Binder changes against a SWIM-type domain-containing protein from Hexacorallia

Target sequence: MALSLRHVVDQLFSEVRLAKEEHGHLTDEILSALHFVFHQPLLHALDLIDRKNITKLTTPSGRVLYQVVGSSNTLYTCLISGDYCTCPSYTFTVLVKMESLMCKHLLAVHLAEALGECKNQTITNEDFVAHMCYDSVVDNNRNDEHL

Starting minibinder: GSSEKEEEIMIIRMRFKKKLKLLKIVKEEESDDEAFKKLKKKVKKDVKKLFEKLKKYFSPEELKDLEIEYKAVMSLQ

Predicted starting complex, target first:
């Protein structure tokens, strides 16, 4: 099986989890590796985590999605499984342009999960569907220049 | 003006790519959950509608890569 950038990144997230377990924090070595891969989106992702802007939403059926509070208090929905984010930057830079591996919101979700720093909330199965079907005009009008 | 049309076309393309990615994720997950089945049906319907809108704006040559991607995702179980 050929290694992909995605497999390398998944390994790096596992190293984040290990560092949290062993040292209680990220090490300089891991931060350097993350910065090499992600550049400026890393700084924004770490800020989201520090501000506790990431909530893990779980349904009674065991499904998980993540809600991220971005700049201007806009809510974005992320999935770790399959890598998905509702923000316009994800769609434009990852899906259309194929210039980025992930947006800052999705990176923040992966890091927060590895660090065990998500807030937790239960939602209904119907709320899950609503979150996944949401089509925000605000997201289209607020292309974030930070990305 | 033509720039307004180009912006509308880009918005539709972005919505299509986003919903198509979501449909792929939903199809690749195994679930008998009724809420998830409802989600899958809704996303599939949205993708079909967006593809029909794209046909109105793109020539067959311009649409070719998008159609290949569309057909690949639609063929998943």
């Amino acid at each position: 099986m050929a290694l992909s950038l995605r497999h390398v990144v998944d390994q790096l997230f596992s190293e984040v989890r290990l560092a949290k377990e062993e040292h209680g924090h990220l090490t300089d070595e891991i931060l350097s590796a993350l910065h090499f891969v992600f550049h400026q989106p890393l700084l924004h992702a770490l800020d989201l985590i520090d501000r506790k802007n990431i909530t893990k939403l779980t349904t009674p059926s065991g499904r998980v999605l993540y809600q991220v509070v971005g700049s201007s208090n806009t809510l974005y929905t992320c999935l770790i499984s399959g890598d998905y984010c509702t923000c316009p930057s994800y769609t434009f830079t990852v899906l259309v342009k194929m210039e980025s591996l992930m947006c800052k919101h999705l990176l923040a979700v992966h890091l927060a999960e590895a660090l065990g720093e998500c807030k937790n909330q239960t939602i209904t199965n119907e709320d899950f569907v609503a979150h996944m079907c949401y089509d925000s005009v605000v997201d289209n009008n607020r292309n974030d220049e930070h990305l | 003006g033509s720039s307004e049309k180009e912006e509308e076309i880009m918005i539709i393309r972005m919505r299509f790519k986003k919903k198509l990615k979501l449909l792929k994720i939903v199809k690749e997950e195994e679930s008998d959950d009724e809420a998830f089945k409802k989600l899958k049906k809704k996303v599939k319907k949205d993708v079909k509608k967006l593809f029909e809108k794209l046909k109105k704006y793109f020539s067959p040559e311009e649409l070719k890569d998008l159609e290949i991607e569309y057909k690949a995702v639609m063929s998943l179980q």

All structures and binding effects here are computed rather than measured, and may be mistaken.

Round 1 changed the starting binder by R15Y, E29Y and F36D, and computed binding went down sharply. No reliable pose emerged. In the first helix, R15 had only grazed target D135, but E29 had formed a salt bridge with target R63 and a hydrogen bond with S81. F36, in the second helix, had rested against target R63 and F128. Losing the charge pair or putting an acid beside an aromatic ring could each have been costly.

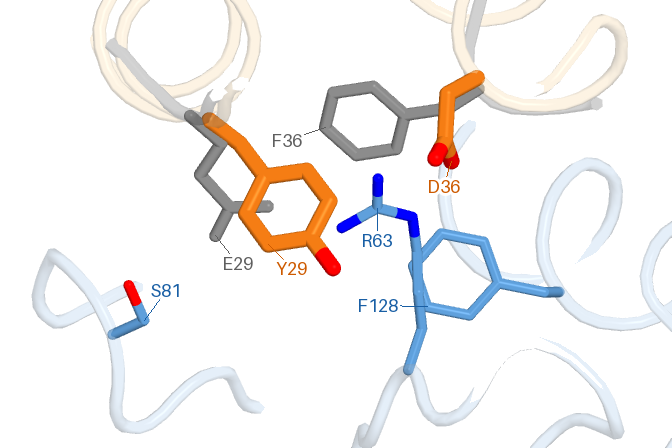
E29Y and F36D laid onto the earlier pose near target R63, S81 and F128, with old side chains gray, new ones orange and target residues blue. In every panel, a dashed line is a polar contact in that particular model; the discussion ignores those that don't recur across predictions.

Round 2 made M14Q, K17R and L22D in the first helix. The modelled interaction got much weaker, again without a trustworthy pose. M14 had touched target T91 and F92, K17 had met target L95 and V96, and L22 had lain against target Y84 and M132. Polar replacements at 14 and 22 probably suited these largely nonpolar surfaces poorly.

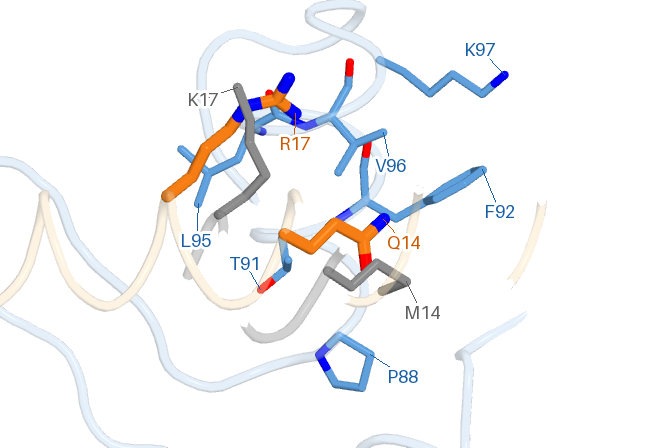
M14Q and K17R laid onto the earlier pose near target T91, F92, L95 and V96.

Round 3 combined R15P, K18Q and K19N, leaving computed binding about the same. K18 had lain against target Y84 and T86 and hydrogen-bonded to the T86 backbone; Q18 bonded to Y84 instead. Binder positions 15 and 19 hardly engaged the target before or after, which may explain why even a helix-straining proline was tolerated.

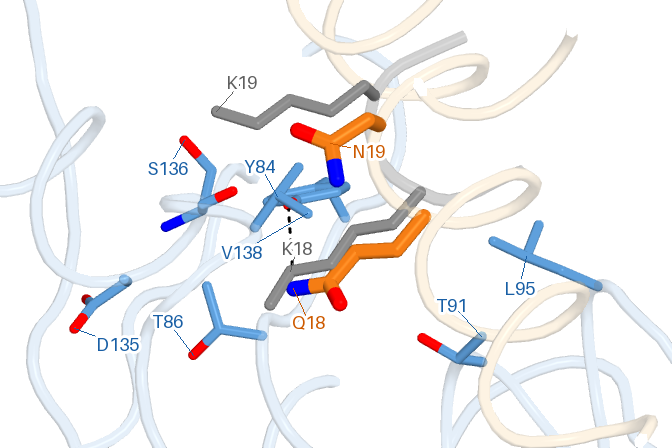
K18Q and K19N near target Y84, T86 and S136.

In round 4, R15K alone made no real difference to predicted binding. The lysine kept the positive charge and settled against target V137, while binder K18 picked up target D135. These extra contacts brought no evident benefit.

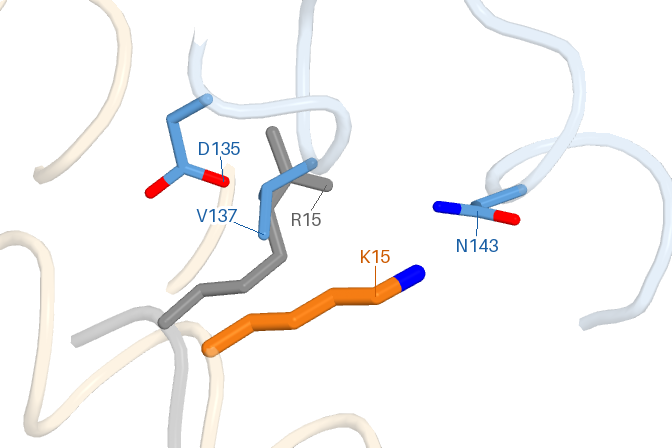
R15K near target D135 and V137.

Round 5 tried I25V, and the modelled interaction held steady. I25, in the first helix, had covered target L79, G82 and Y84, whereas valine reached only G82. A smaller branched, nonpolar side chain apparently sufficed.

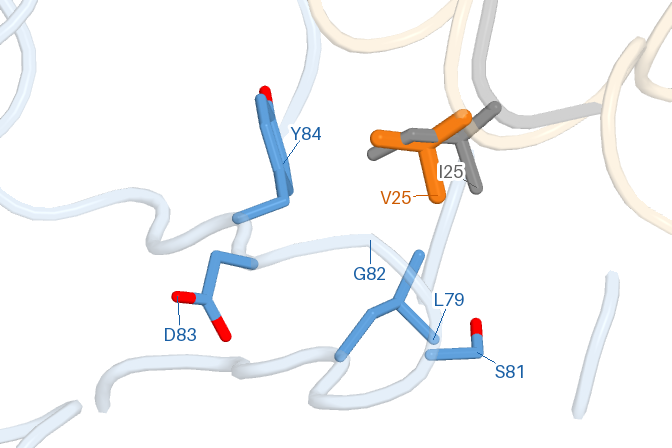
I25V near target L79, G82 and Y84.

With M14I, K19Y and L22M, the round 6 variant was expected to be a much weaker binder. I14 kept target F92 but traded T91 for V96, Y19 stayed peripheral, and M22 kept target M132 but lost Y84. Binder K17 and K18 also lost packing against target L95 and T86. The replacements at 14 and 22 were still hydrophobic, so shape may have mattered, though no single change could be blamed.

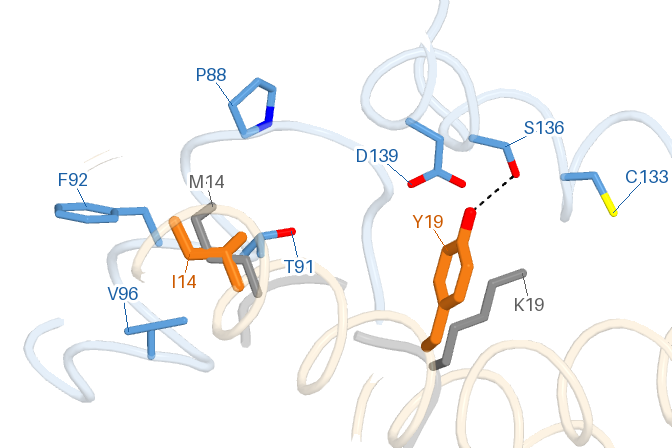
M14I and K19Y near target T91, F92, V96 and S136.

Round 7 tested I25Q, which was predicted to weaken binding. Glutamine touched target G82 and hydrogen-bonded to its backbone, but left L79 and Y84. Valine had given up those same contacts harmlessly, so the likelier cost was a polar amide in a nonpolar setting.

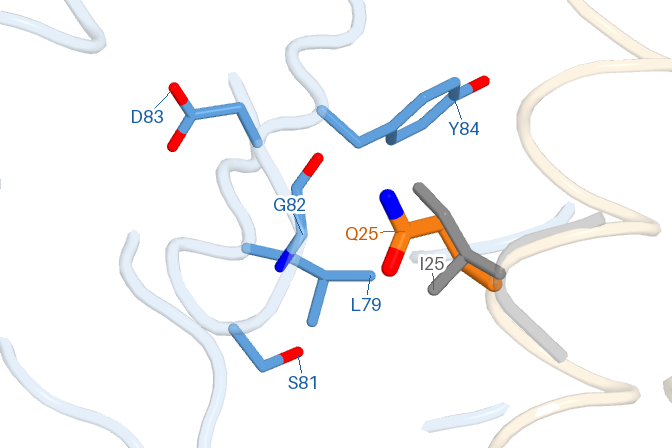
I25Q near target L79, G82 and Y84.

Round 8 brought K18Q, D33E and K38M, and computed binding went up. In the second helix, K38 had had no lasting contact, while M38 spread over target N125, E126 and V129. E33 kept the aspartate's hydrogen bond to target S61 and salt bridge with R63, and its longer side chain added packing on both and a bond to the R63 backbone. Q18 retained target Y84 and the T86 backbone bond. Binder A35 and L39 gained target F128, although K17 loosened from L95 and V96. A better-seated second helix was a plausible cause, but the changes were not separated. This variant became the incumbent, carrying all three forward.

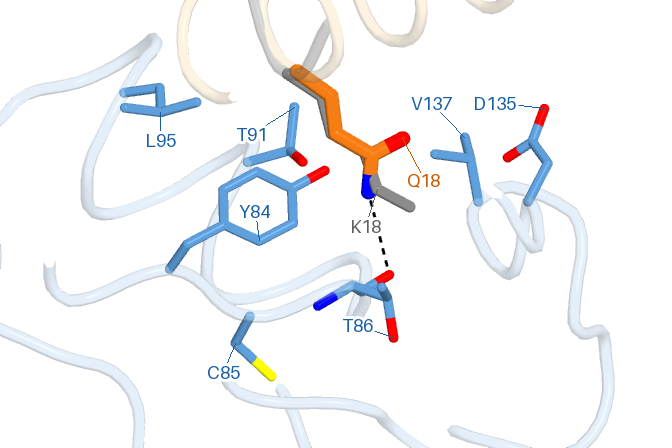
K18Q near target Y84 and T86.

Round 9 applied I11T, I25S and A35G to the new incumbent. The modelled interaction got far weaker. T11 lost the isoleucine's contact with target V138, S25 bonded to the target G82 backbone but left Y84, and G35 only skimmed target N125 and F128, where alanine had sat. Each change removed nonpolar surface, and glycine may also have loosened the second helix.

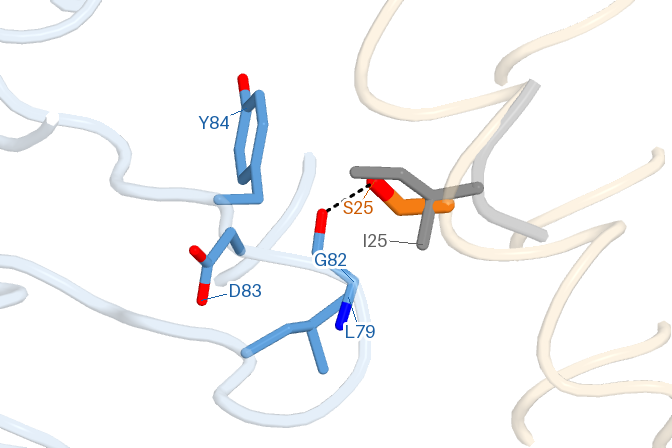
I25S near target G82 and Y84.

The changes in round 10 were K17W, F36R and K42L, and computed binding went down. W17 gained target T91 and V96, while L42 kept target C133 but dropped V129. R36 lost the phenylalanine's contacts with target R63 and F128. The binder shifted, breaking the salt bridge from its E29 to R63. Repulsion between the new arginine and target R63 may have contributed.

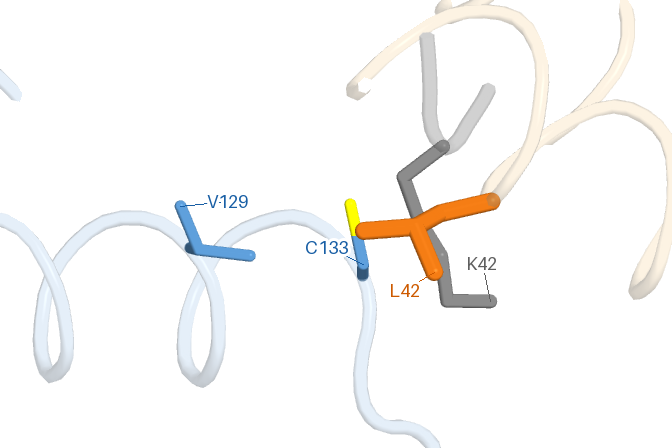
K42L near target V129 and C133.

Round 11 made only Q18N and gave a design expected to be a weaker binder. One methylene shorter, asparagine lost the bond to the target T86 backbone and lay against Y84, Y90 and L95. The pose moved, pulling binder M14 from target F92 and binder E33 from S61 and R63 packing. Since lysine and glutamine had both served here, reach seemed more important than charge.

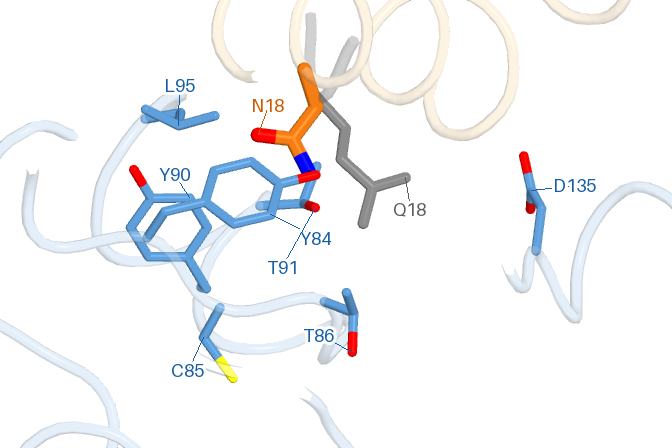
Q18N near target Y84, T86, Y90 and L95.

Round 12 introduced I25A, E29P and E33K, together predicted to weaken binding greatly. A25 touched only target G82. P29 leaned on target R63 without the former salt bridge or S81 bond, and K33 made no persistent contact. The binder shifted, and its A35 left target N125 and F128. Removing both acids and placing a positive charge near R63 probably undermined this end of the interface.

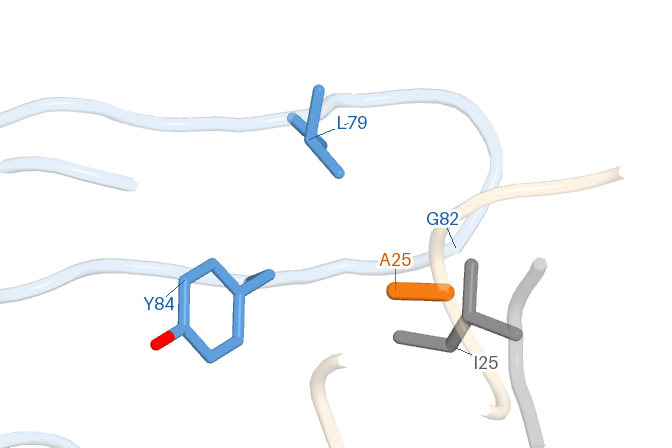
I25A near target L79, G82 and Y84.

For K21L, F36V and L39F in round 13, computed binding went down steeply. No dependable pose was found. K21 had touched target L95, while F36 and L39 had shared target F128, with L39 also covering V129 and M132. Shrinking one neighbour and enlarging the other may have spoiled a close hydrophobic fit.

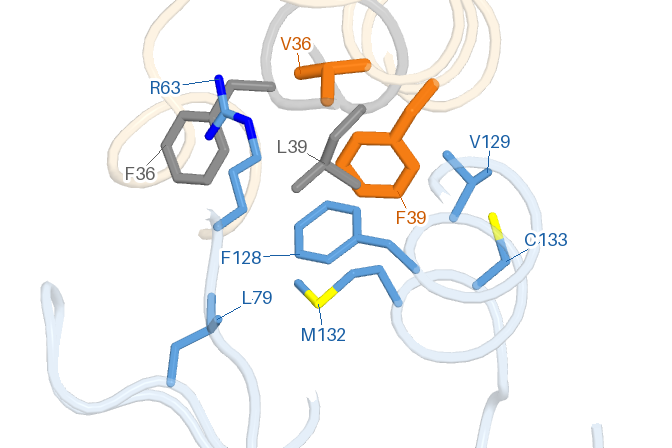
L39F and F36V near target R63, F128, V129 and M132.

In round 14, with R15N, K21Y and E29K, the modelled interaction got weaker. Y21 added target Y84 and Y90 to the lysine's L95 contact. However, N15 lost the salt bridge that R15 made to target D135 in the incumbent, and K29 lost the one to target R63, bonding only to the S81 backbone. The lost charge pairs may have outweighed the aromatic packing.

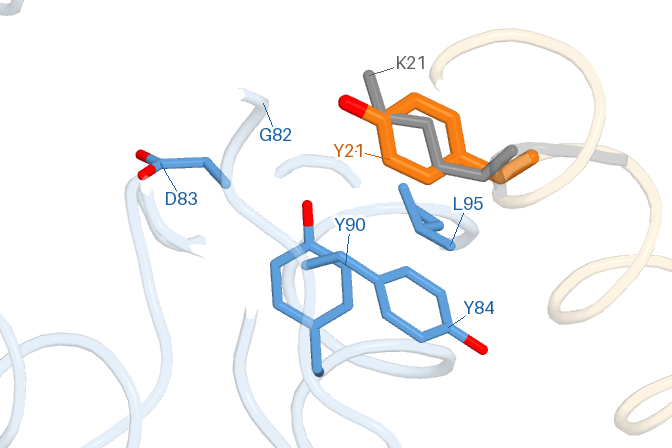
K21Y near target Y84, Y90 and L95.

Round 15 combined R15F, F36Y and L39Y. The variant was expected to be a far weaker binder and had no credible pose. Phenylalanine could not pair with target D135, and the tyrosines brought bulk and hydroxyl groups to the patch around target F128, V129 and M132. Crowding there was a possible explanation.

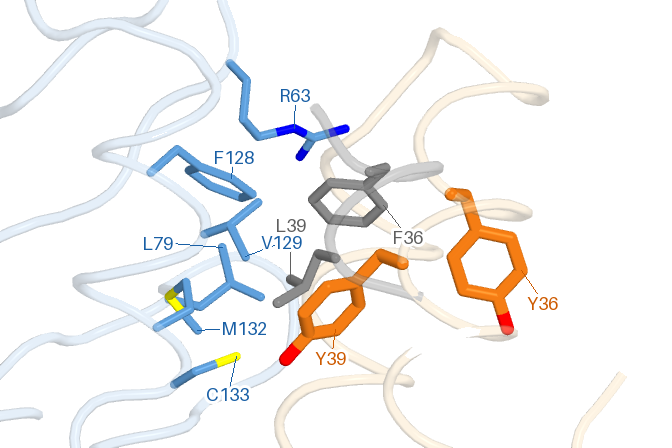
L39Y and F36Y laid onto the earlier pose near target R63, F128, V129 and M132.

Round 16 tested L22F alone, and computed binding went down by a large margin. The models settled on no convincing pose. Leucine had fitted against target Y84 and M132, where a rigid ring was probably too large. With aspartate and methionine also appearing in much weaker predicted binders, the site seemed to favor leucine's particular shape.

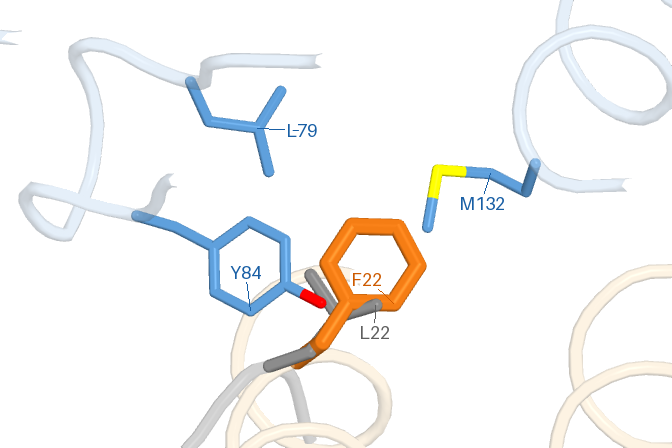
L22F near target L79, Y84 and M132.

A35P, in round 17, left predicted binding essentially unchanged. Proline touched target E126 and V129 instead of N125 and F128. As the pose shifted, binder K17 regained target L95 and V96, while binder L22 lost Y84. The gains and losses may have balanced, and proline is often tolerated near the start of a helix, as here.

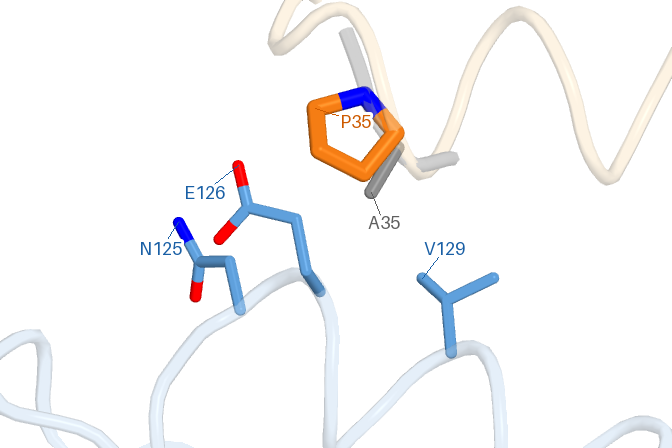
A35P near target N125, E126 and V129, with the old binder laid onto the new pose.

Round 18 made I11M, M14N and F36Q, and the modelled interaction got weaker. M11 lost target V138, and N14 kept target T91 but not F92. Q36 hydrogen-bonded to target R63 but no longer reached F128, which binder A35 also left. The new bond seemingly did not repay the lost nonpolar contacts.

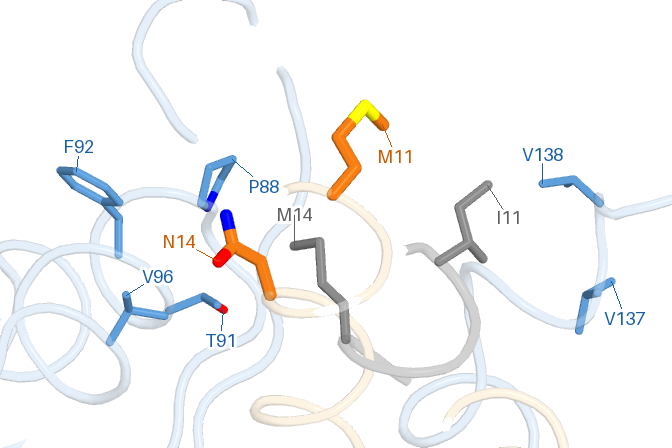
M14N and I11M near target T91, F92 and V138.

Round 19 tried D65E in the third helix, a change predicted to strengthen binding. Neither residue made a lasting target contact. Elsewhere, binder Q18 switched its hydrogen bond from the target T86 backbone to Y84, binder V26 gained target F128, and binder E29 packed against S81, while E33 lost its S61 bond. These contacts did not clearly explain the gain; glutamate's greater helix propensity might have helped indirectly. The variant became the incumbent.

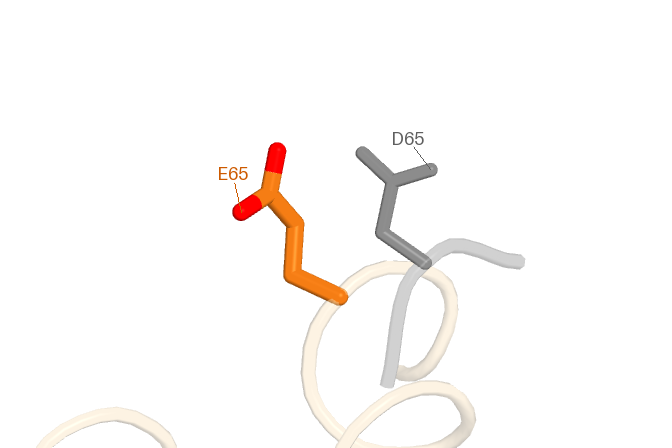
D65E with the old binder laid onto the new pose and no target residue near enough to draw.

That incumbent, carrying K18Q, D33E, K38M and D65E, was the best overall. It had a confidently modelled interface and was expected to be a much stronger binder than the start.

Final sequence: GSSEKEEEIMIIRMRFKQKLKLLKIVKEEESDEEAFKMLKKKVKKDVKKLFEKLKKYFSPEELKELEIEYKAVMSLQ

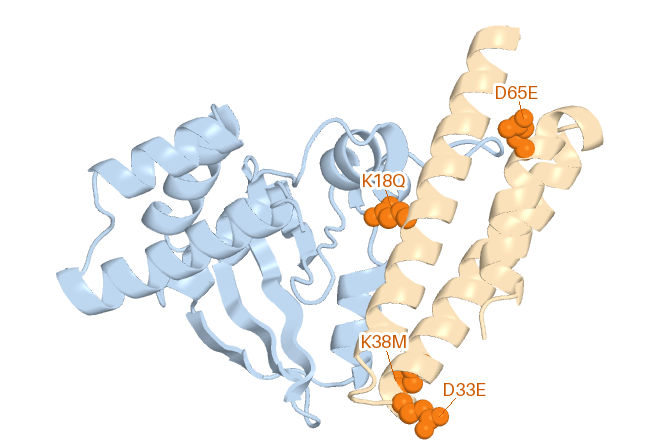
The final complex, with the target pale blue, the binder pale orange and side chains that differ from the start as orange spheres.

For this target, the predictions favored a snug nonpolar face built from the first two helices. Binder L22 against target Y84 and M132, and a branched hydrophobic residue at 25 over G82, had direct support from single changes. Evidence from combined changes favored binder M14 near target F92, F36 and L39 in the region of F128, and M38 over N125, E126 and V129, although F36 was not among the final model's contacts.

Around that face, the predictions favored a long polar side chain at binder position 18 beside target Y84, and acids near target R63. In the final model, binder E29 supplied that salt bridge, with S31 and D32, rather than E33, adding hydrogen bonds. Binder R15 paired with target D135, though that position had tolerated change early on. The models argued against aromatic bulk at binder positions 22 and 39, polar residues at 25, shortening Q18, and positive charges facing target R63.